Our target is a KTSC domain-containing protein from Paenibacillus: MKSNVLFIASKQIQYVHYDESNLKLVVHYADGKQDAFSSISSSWFEQLMHSDNQYDDVMKLSEGLLNGSLKKRHEHV

Our starting binder is an antibody Fv: VH: EVQLVQSGAEVKKPGESLKISCKGSGYSFASYWVGWVRQMPGKGLEWMGIIDPATGFIRYSPSFQGQVTISADKSITTAYLQWSSLKASDTAMYYCARLAKVRLTQSFDLWGQGTLVTVSS VL: DIVMTQTPLSSPVTLGQPASISCRSSQSLGGRRRPDALSWLQQRPGQPPRLLIYEASKRFSGVPDRFSGSGAGTDFTLKISRVEAEDVGVYYCMQTRITPFTFGGGTKVEIK

Computed backbone of the complex, before any changes:
């Protein structure tokens, strides 16, 4: 699986960009802010694509509930 | 009014370069992604790629990756589609369109008038 | 890639009669809390596409109520309750769930 842009059905999250080669996920919020997560498995991304609660699944990463993720927040002005 | 206005029709020979434009007006241009869509004569619509003018981030369709260059200049509210070396098979109508989150999902809610590109010997 | 399959390819219709267009996706476009990322576009002869329906069933601003969308998941339908002369054109379904975005092959509606 290559690099994909997945649009999230949420007022708070616009889309996520998943780079499978680097296991990197960047979350793009409606307010222009971004969170970058490393070590995100392709199986996790596949689960997100089919999730009924995509917003909640992404927020769990922000809370540090998924092992091996490194959070790095970027503010987009 | 809110609109996307594209550059005029082009008649070119194979091997020539071309850059066509799509100017947005009446809305905050950098707040919406711009997509490019090809329609070959008598055929359906094909998504070519999309750009976020705010960041310059681009996502190409695999079918068009390496075939065209998408760019934007948010200071003049304009997106571009560019070929370094045209082929006869590039003869088509090219549309730009704005991607917006209408309620919870994205849709192309605004379309340019199209730019006809004819490439012939 | 999500493949979008549209039927019929052509729908000749008598003025005032209904038309029905089917679209199937190779993957689900929605879920319980996730509206279907399925749009219907109209392209009149010589014109650019325009948005008719978003989220499978919601009419976009300025679209007449004779156009209705239905379906969910992988099966979607566009209906025109009473076809008018201005409805002649090609109709496309399109998914915007995940890149690459993909269109159906189109359905030509024409007056017979």
């Amino acid at each position: 699986m290559k690099s994909n842009v997945l649009f999230i059905a949420s007022k708070q999250i616009q889309y996520v960009h998943y780079d499978e080669s680097n296991l990197k996920l960047v979350v793009h919020y409606a307010d222009g802010k971004q969170d970058a997560f490393s070590s995100i498995s392709s199986s996790w991304f596949e689960q997100l694509m089919h999730s009924d609660n995509q917003y909640d699944d992404v927020m769990k990463l922000s809370e540090g509930l998924l092992n091996g993720s490194l959070k790095k927040r970027h503010e987009h002005v | 009014e809110v609109q996307l206005v594209q550059s005029g029709a082009e008649v070119k020979k194979p091997g020539e370069s071309l850059k066509i434009s799509c100017k947005g007006s009446g809305y905050s241009f950098a707040s919406y992604w711009v997509g490019w869509v090809r329609q070959m004569p008598g055929k359906g619509l094909e998504w070519m790629g999309i750009i976020d003018p705010a960041t310059g981030f681009i996502r190409y369709s695999p079918s068009f990756q390496g075939q065209v260059t998408i760019s934007a200049d948010k200071s003049i509210t304009t997106a571009y589609l560019q070929w370094s070396s045209l082929k006869a098979s590039d003869t088509a109508m090219y549309y730009c369109a704005r991607l917006a989150k209408v309620r919870l999902t994205q849709s192309f809610d605004l379309w340019g008038q199209g730019t006809l590109v004819t490439v012939s010997s | 890639d999500i493949v979008m399959t549209q039927t019929p390819l052509s729908s000749p219709v008598t003025l005032g009669q209904p038309a029905s267009i089917s679209c199937r996706s190779s993957q689900s476009l929605g879920g319980r809390r996730r509206p279907d990322a399925l749009s219907w576009l109209q392209q009149r002869p010589g014109q650019p596409p325009r948005l008719l329906i978003y989220e499978a069933s919601k009419r976009f601003s300025g679209v007449p109520d004779r156009f209705s969308g239905s379906g969910a998941g992988t099966d979607f339908t566009l209906k025109i309750s009473r076809v008018e002369a201005e409805d002649v054109g090609v109709y496309y379904c399109m998914q915007t769930r995940i890149t690459p975005f993909t269109f159906g092959g189109g359905t030509k509606v024409e007056i017979k």

Numbering runs sequentially along each chain. The site centres on a target strand bearing Val5, Leu6 and Phe7, flanked by Tyr15 and His17 on one side and the stretch from Met49 to Asp52 on the other. Every structure and outcome here is a computed prediction, untested by experiment.

We begin with heavy-chain Trp33Met, where the tryptophan rests against target Phe7 and Tyr15. Predicted binding, given this mutation, stays level. Methionine reaches both rings, and heavy-chain Asp52 gains a hydrogen bond to target Tyr15, while heavy-chain Lys101 loses its bonds to the target backbone. Gains and losses may cancel. The start remains our working design.

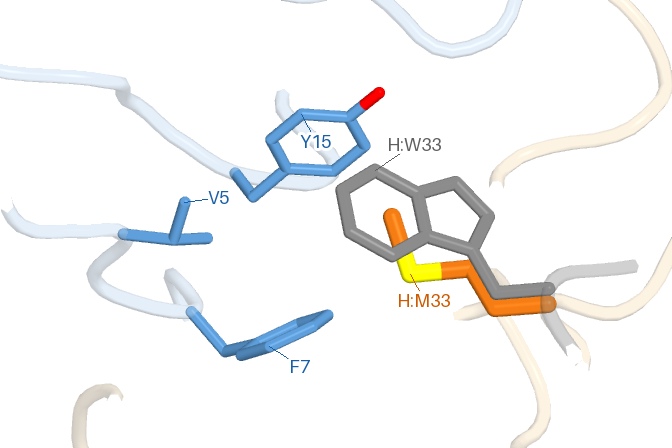
Heavy-chain Trp33Met, old side chain gray and new orange, with target Val5, Phe7 and Tyr15 in blue. Here and below, any dashes link polar atoms that lie close in one sampled model; the text counts only contacts that most of the models share.

Next is heavy-chain Leu104Val + light-chain Phe101Arg. The leucine touches target Ser10 and Lys11, and the phenylalanine touches target Phe7. This variant is predicted to bind far worse, and it cannot be placed reliably on the target. A charge beside Phe7 is a plausible cause, though either mutation could contribute.

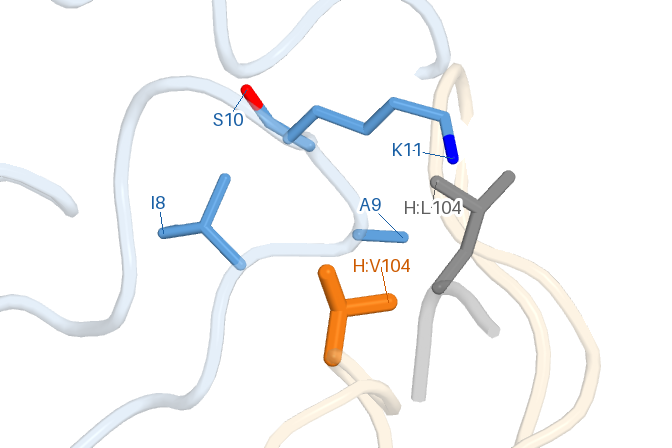
Heavy-chain Leu104Val, overlaid on the earlier pose, with target Ile8, Ala9, Ser10 and Lys11.

In light-chain Gly31Tyr + Thr99Tyr, we replace a glycine that grazes target Asp52 and a threonine that hydrogen-bonds to the backbone of target Val5 through both its backbone and its side chain. Consider the prediction: binding worsens greatly. No dependable pose emerges, so we can only suspect that one or both rings crowd the interface.

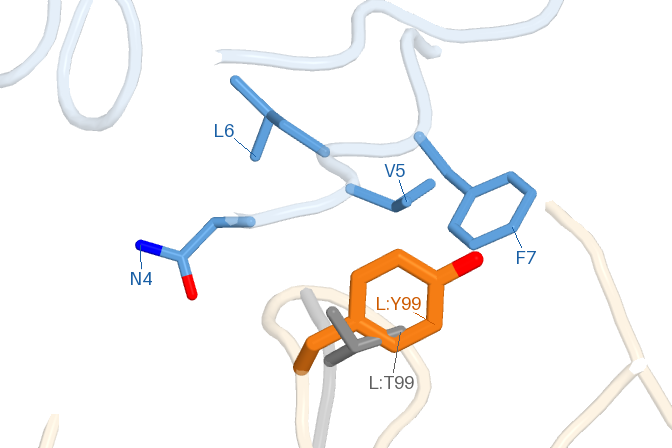
Light-chain Thr99Tyr, overlaid on the earlier pose, with target Asn4 through Phe7.

Light-chain Arg33Ser changes a residue that only brushes target Asp52 and Asn53. Against the target, this candidate is expected to perform on par with the working design. Serine hydrogen-bonds to the backbone of target Asp52, and the arginine's length and charge seem dispensable. We stay with the start.

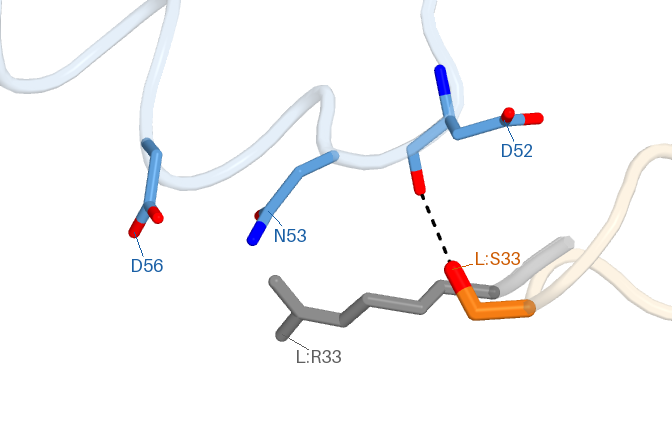
Light-chain Arg33Ser with target Asp52, Asn53 and Asp56.

Now take heavy-chain Ala54Thr + Leu99Ile. The alanine has no consistent partner on the target, while the leucine meets target Phe7. The computed consequence is weakened binding. The pose is too uncertain to explain why, although isoleucine branches nearer the backbone and might fit Phe7 less well.

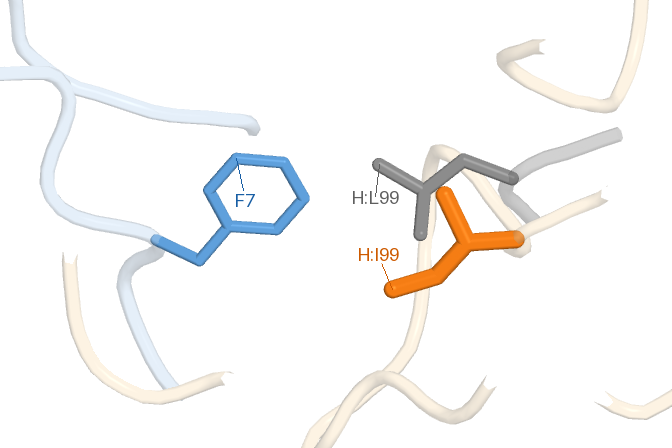
Heavy-chain Leu99Ile with target Phe7.

Light-chain Arg97Leu replaces an arginine that pairs backbone to backbone with target Phe7, while its side chain lies against target Met49 and bonds to that residue's backbone. Predicted binding rises sharply, and this becomes the working design. Leucine keeps the backbone pairing and settles against target Leu6. Light-chain Arg34 takes over the bond to Met49, light-chain Pro35 meets target Ala9, and light-chain Thr99 adds a backbone bond to target Asn4. A compact nonpolar side chain probably suits this greasy patch better than a charged one.

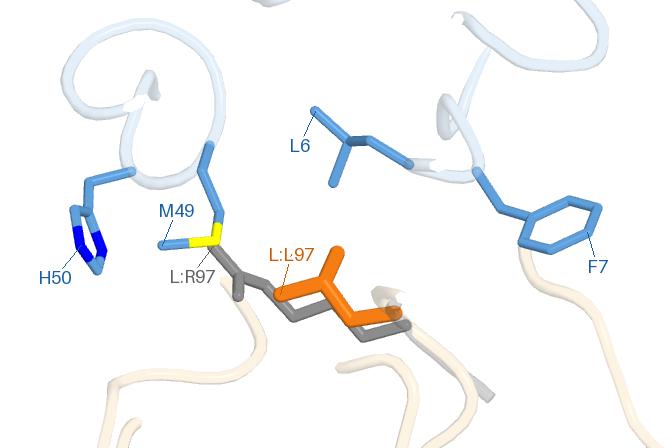
Light-chain Arg97Leu with target Leu6, Phe7, Met49 and His50.

Light-chain Arg34His + Leu97Trp changes that leucine, along with the arginine that touches target Ala9 and Gln54 and bonds to the backbone at Met49 and Ser51. The variant is modelled to bind far worse, without a trustworthy pose. Histidine may fall short of those backbone groups, or tryptophan may be too bulky beside target Leu6.

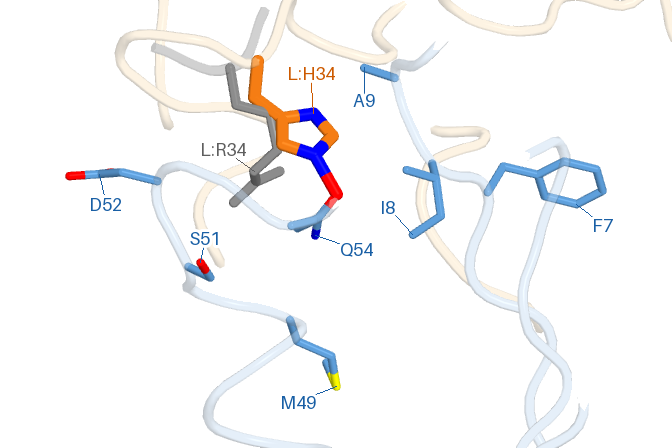
Light-chain Arg34His with target residues including Ala9, Met49, Ser51 and Gln54.

Consider light-chain Gly31Tyr alone, at the glycine skimming target Asp52. It tends to worsen predicted binding. Yet the tyrosine hydrogen-bonds to target His50 and lies against both His50 and Asp52, so the contacts do not explain the loss. Perhaps this loop benefits from glycine's backbone freedom.

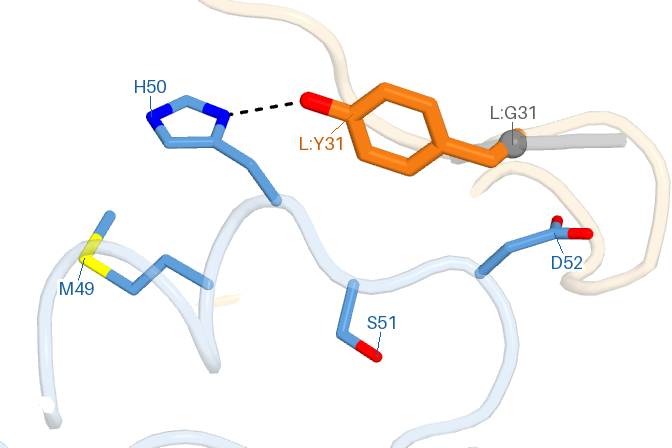
Light-chain Gly31Tyr with target Met49 through Asp52.

Light-chain Phe101Arg, also on its own, replaces the ring beside target Phe7. This candidate is predicted to perform far worse than the working design, and its placement is unresolved. Arginine is therefore enough to do the damage here, probably because burying a charge in this nonpolar cluster is costly.

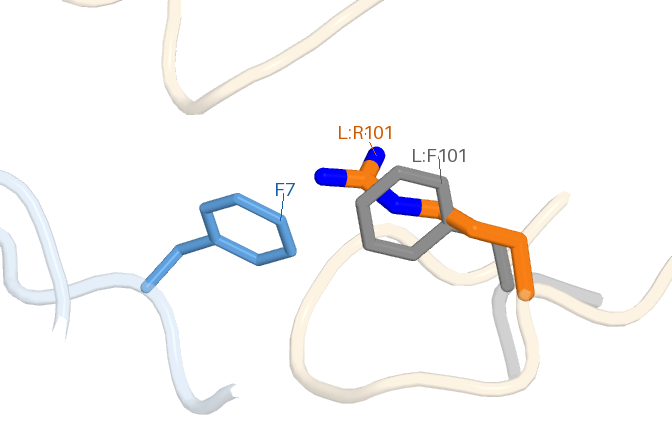
Light-chain Phe101Arg with target Phe7.

Heavy-chain Trp33Phe + Phe57Ala alters the tryptophan on target Phe7 and Tyr15 and the phenylalanine on target Val5 and His17. The modelled consequence is weakened binding. The new Phe33 holds only Tyr15, and Ala57 makes no lasting contact. Heavy-chain Ile50 and Arg59 pick up target Phe7 and His17 respectively, apparently without making up for the lost packing.

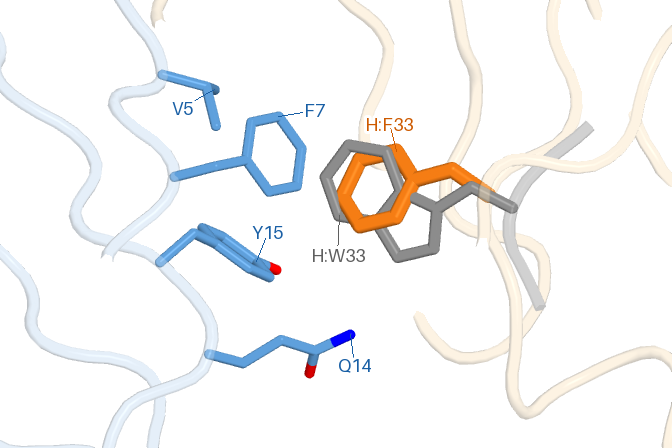
Heavy-chain Trp33Phe with target Val5, Phe7, Gln14 and Tyr15.

Heavy-chain Phe57Leu returns to that ring on target Val5 and His17. Given this mutation, predicted binding rises, and we carry it into the working design. Leucine lies against target Tyr15 and His17. Around it, heavy-chain Trp33 reaches target Val5, heavy-chain Ile50 meets target Phe7, and heavy-chain Asp52 bonds to target Tyr15. Leucine may let its neighbours settle closer while keeping contact that alanine cannot.

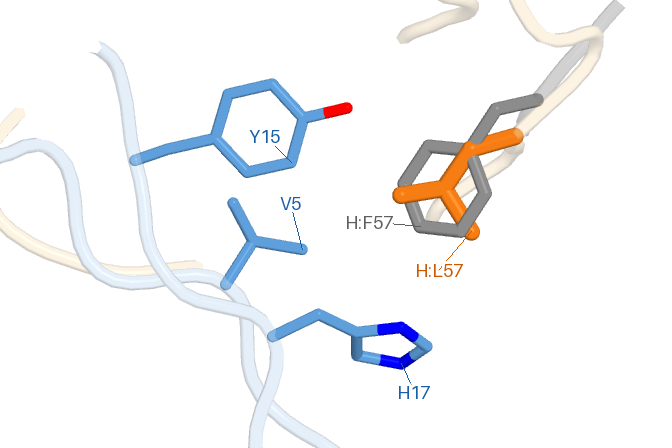
Heavy-chain Phe57Leu with target Val5, Tyr15 and His17.

Heavy-chain Trp33Glu + light-chain Thr99Trp changes the tryptophan now spanning target Val5, Phe7 and Tyr15, and the threonine bonded to the Val5 backbone. This variant is expected to bind far worse. With no reliable structure, we can only infer that a charge among nonpolar residues, bulk against the strand, or both are responsible.

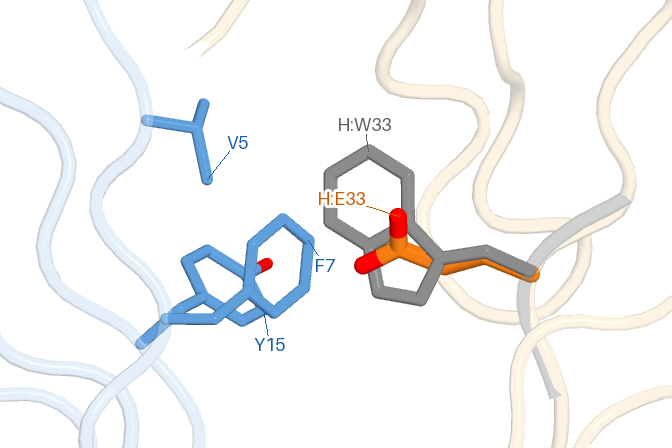
Heavy-chain Trp33Glu, overlaid on the earlier pose, with target Val5, Phe7 and Tyr15.

Light-chain Arg32Asn + Thr99Tyr replaces the same threonine and an arginine whose backbone bonds to target Asp52. The candidate is computed to perform far worse than the working design. Both positions keep their backbone bonds, but the threonine's side-chain bond to target Val5 disappears. Light-chain Ile98 also loses target Asn4, and heavy-chain Leu104 loses target Ala9. Tyrosine looks the likelier cause, though it is not tested alone.

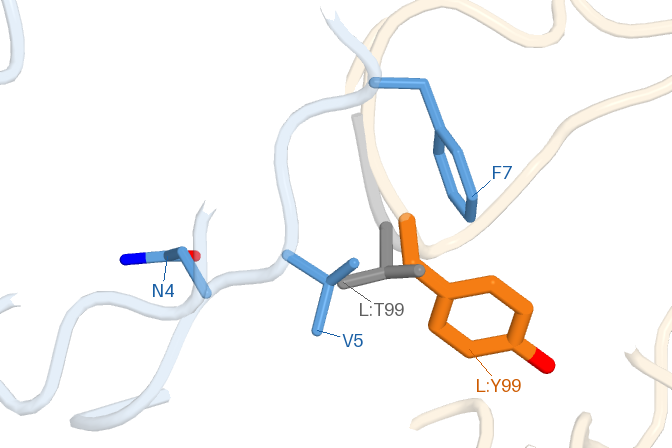
Light-chain Thr99Tyr with target Asn4, Val5 and Phe7.

In heavy-chain Leu104Pro + light-chain Phe101Thr, the outgoing leucine covers target Ala9 through Lys11, and the phenylalanine touches target Phe7. The predicted consequence is preserved binding, so the working design stands. Threonine still meets Phe7, whereas proline has no stable contact. Heavy-chain Lys101 loses its bonds to the target backbone but touches target Gln14, and heavy-chain Val102 reaches target Lys11, which may compensate.

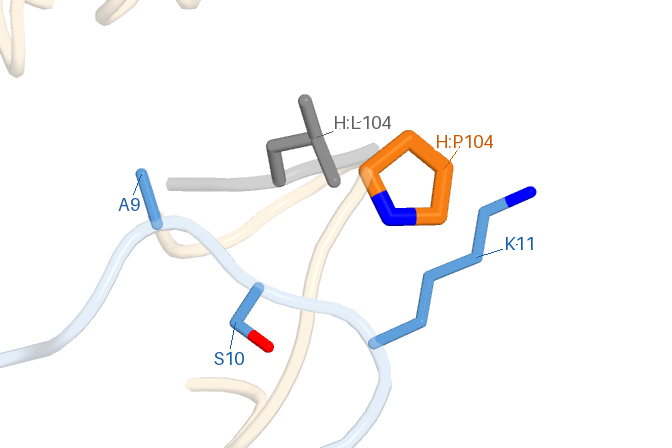
Heavy-chain Leu104Pro with target Ala9, Ser10 and Lys11.

Heavy-chain Gln106Phe + light-chain Phe101Leu changes two residues that both border target Phe7. Modelled binding rises, and both mutations join the working design. Each new residue keeps that contact, the new phenylalanine also reaches target Gln14, and heavy-chain Lys101 hydrogen-bonds to Gln14. The pair plausibly gives Phe7 a more hydrophobic enclosure, but we cannot divide the credit.

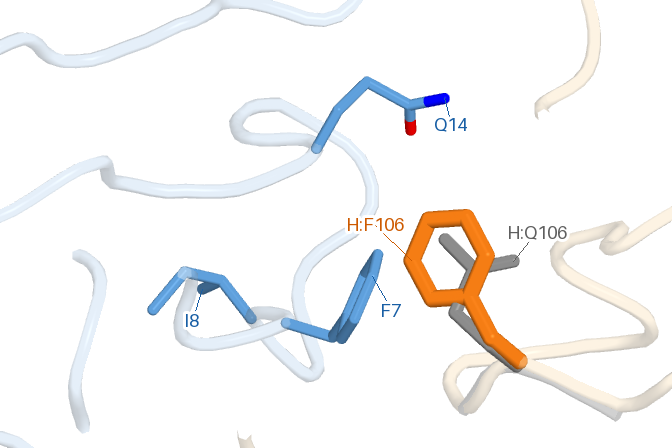
Heavy-chain Gln106Phe with target Phe7, Ile8 and Gln14.

Heavy-chain Arg59Asn replaces an arginine that bonds to target Ser3 and His17 and leans on Val5. The variant is predicted to bind about as well, and we keep arginine. Asparagine holds Val5 and bonds to the Ser3 backbone, suggesting that the His17 bond is dispensable.

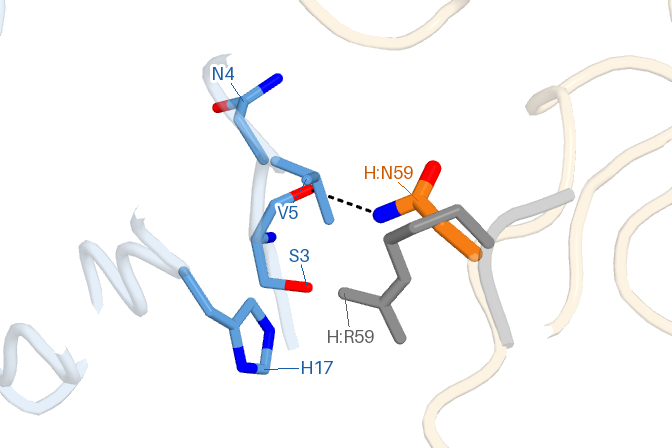
Heavy-chain Arg59Asn with target Ser3, Asn4, Val5 and His17.

The best design overall carries heavy-chain Phe57Leu + Gln106Phe and light-chain Arg97Leu + Phe101Leu, and is predicted to bind far better than the start.

Here is its sequence: VH: EVQLVQSGAEVKKPGESLKISCKGSGYSFASYWVGWVRQMPGKGLEWMGIIDPATGLIRYSPSFQGQVTISADKSITTAYLQWSSLKASDTAMYYCARLAKVRLTFSFDLWGQGTLVTVSS VL: DIVMTQTPLSSPVTLGQPASISCRSSQSLGGRRRPDALSWLQQRPGQPPRLLIYEASKRFSGVPDRFSGSGAGTDFTLKISRVEAEDVGVYYCMQTLITPLTFGGGTKVEIK

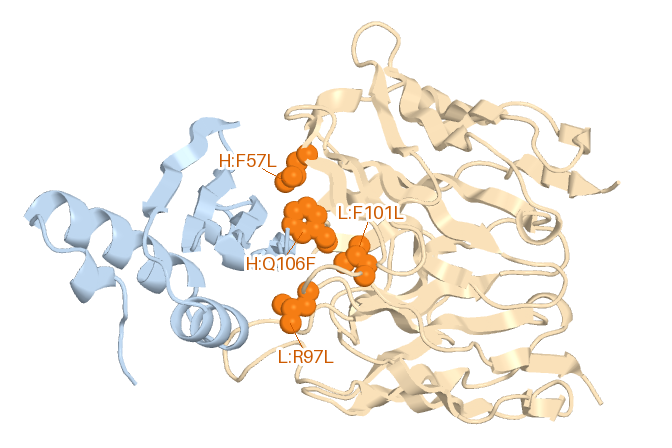
The final complex, target pale blue and binder pale orange, with side chains that differ from the start as orange spheres.

So what does this target want? The predictions favor a nonpolar enclosure for target Phe7, built from heavy-chain Trp33, Ile50, Leu99 and Phe106 and light-chain Leu101, with a medium-sized leucine at heavy-chain 57 against target Tyr15 and His17. They favor a light-chain loop paired with the target strand, with Leu97 and Ile98 covering target Leu6 and Met49 and a small hydroxyl-bearing Thr99 bonding to the Val5 backbone. Nearby, the long light-chain Arg34 reaches the target backbone at Met49 and Ser51.

There seems to be latitude at light-chain 33 and heavy-chain 59. The predictions argue against arginine at light-chain 97 or 101 and tyrosine at light-chain 31. Less certainly, since these come from paired mutations, they also disfavor large rings at light-chain 97 or 99, a charge at heavy-chain 33, and trimming heavy-chain 57 to alanine.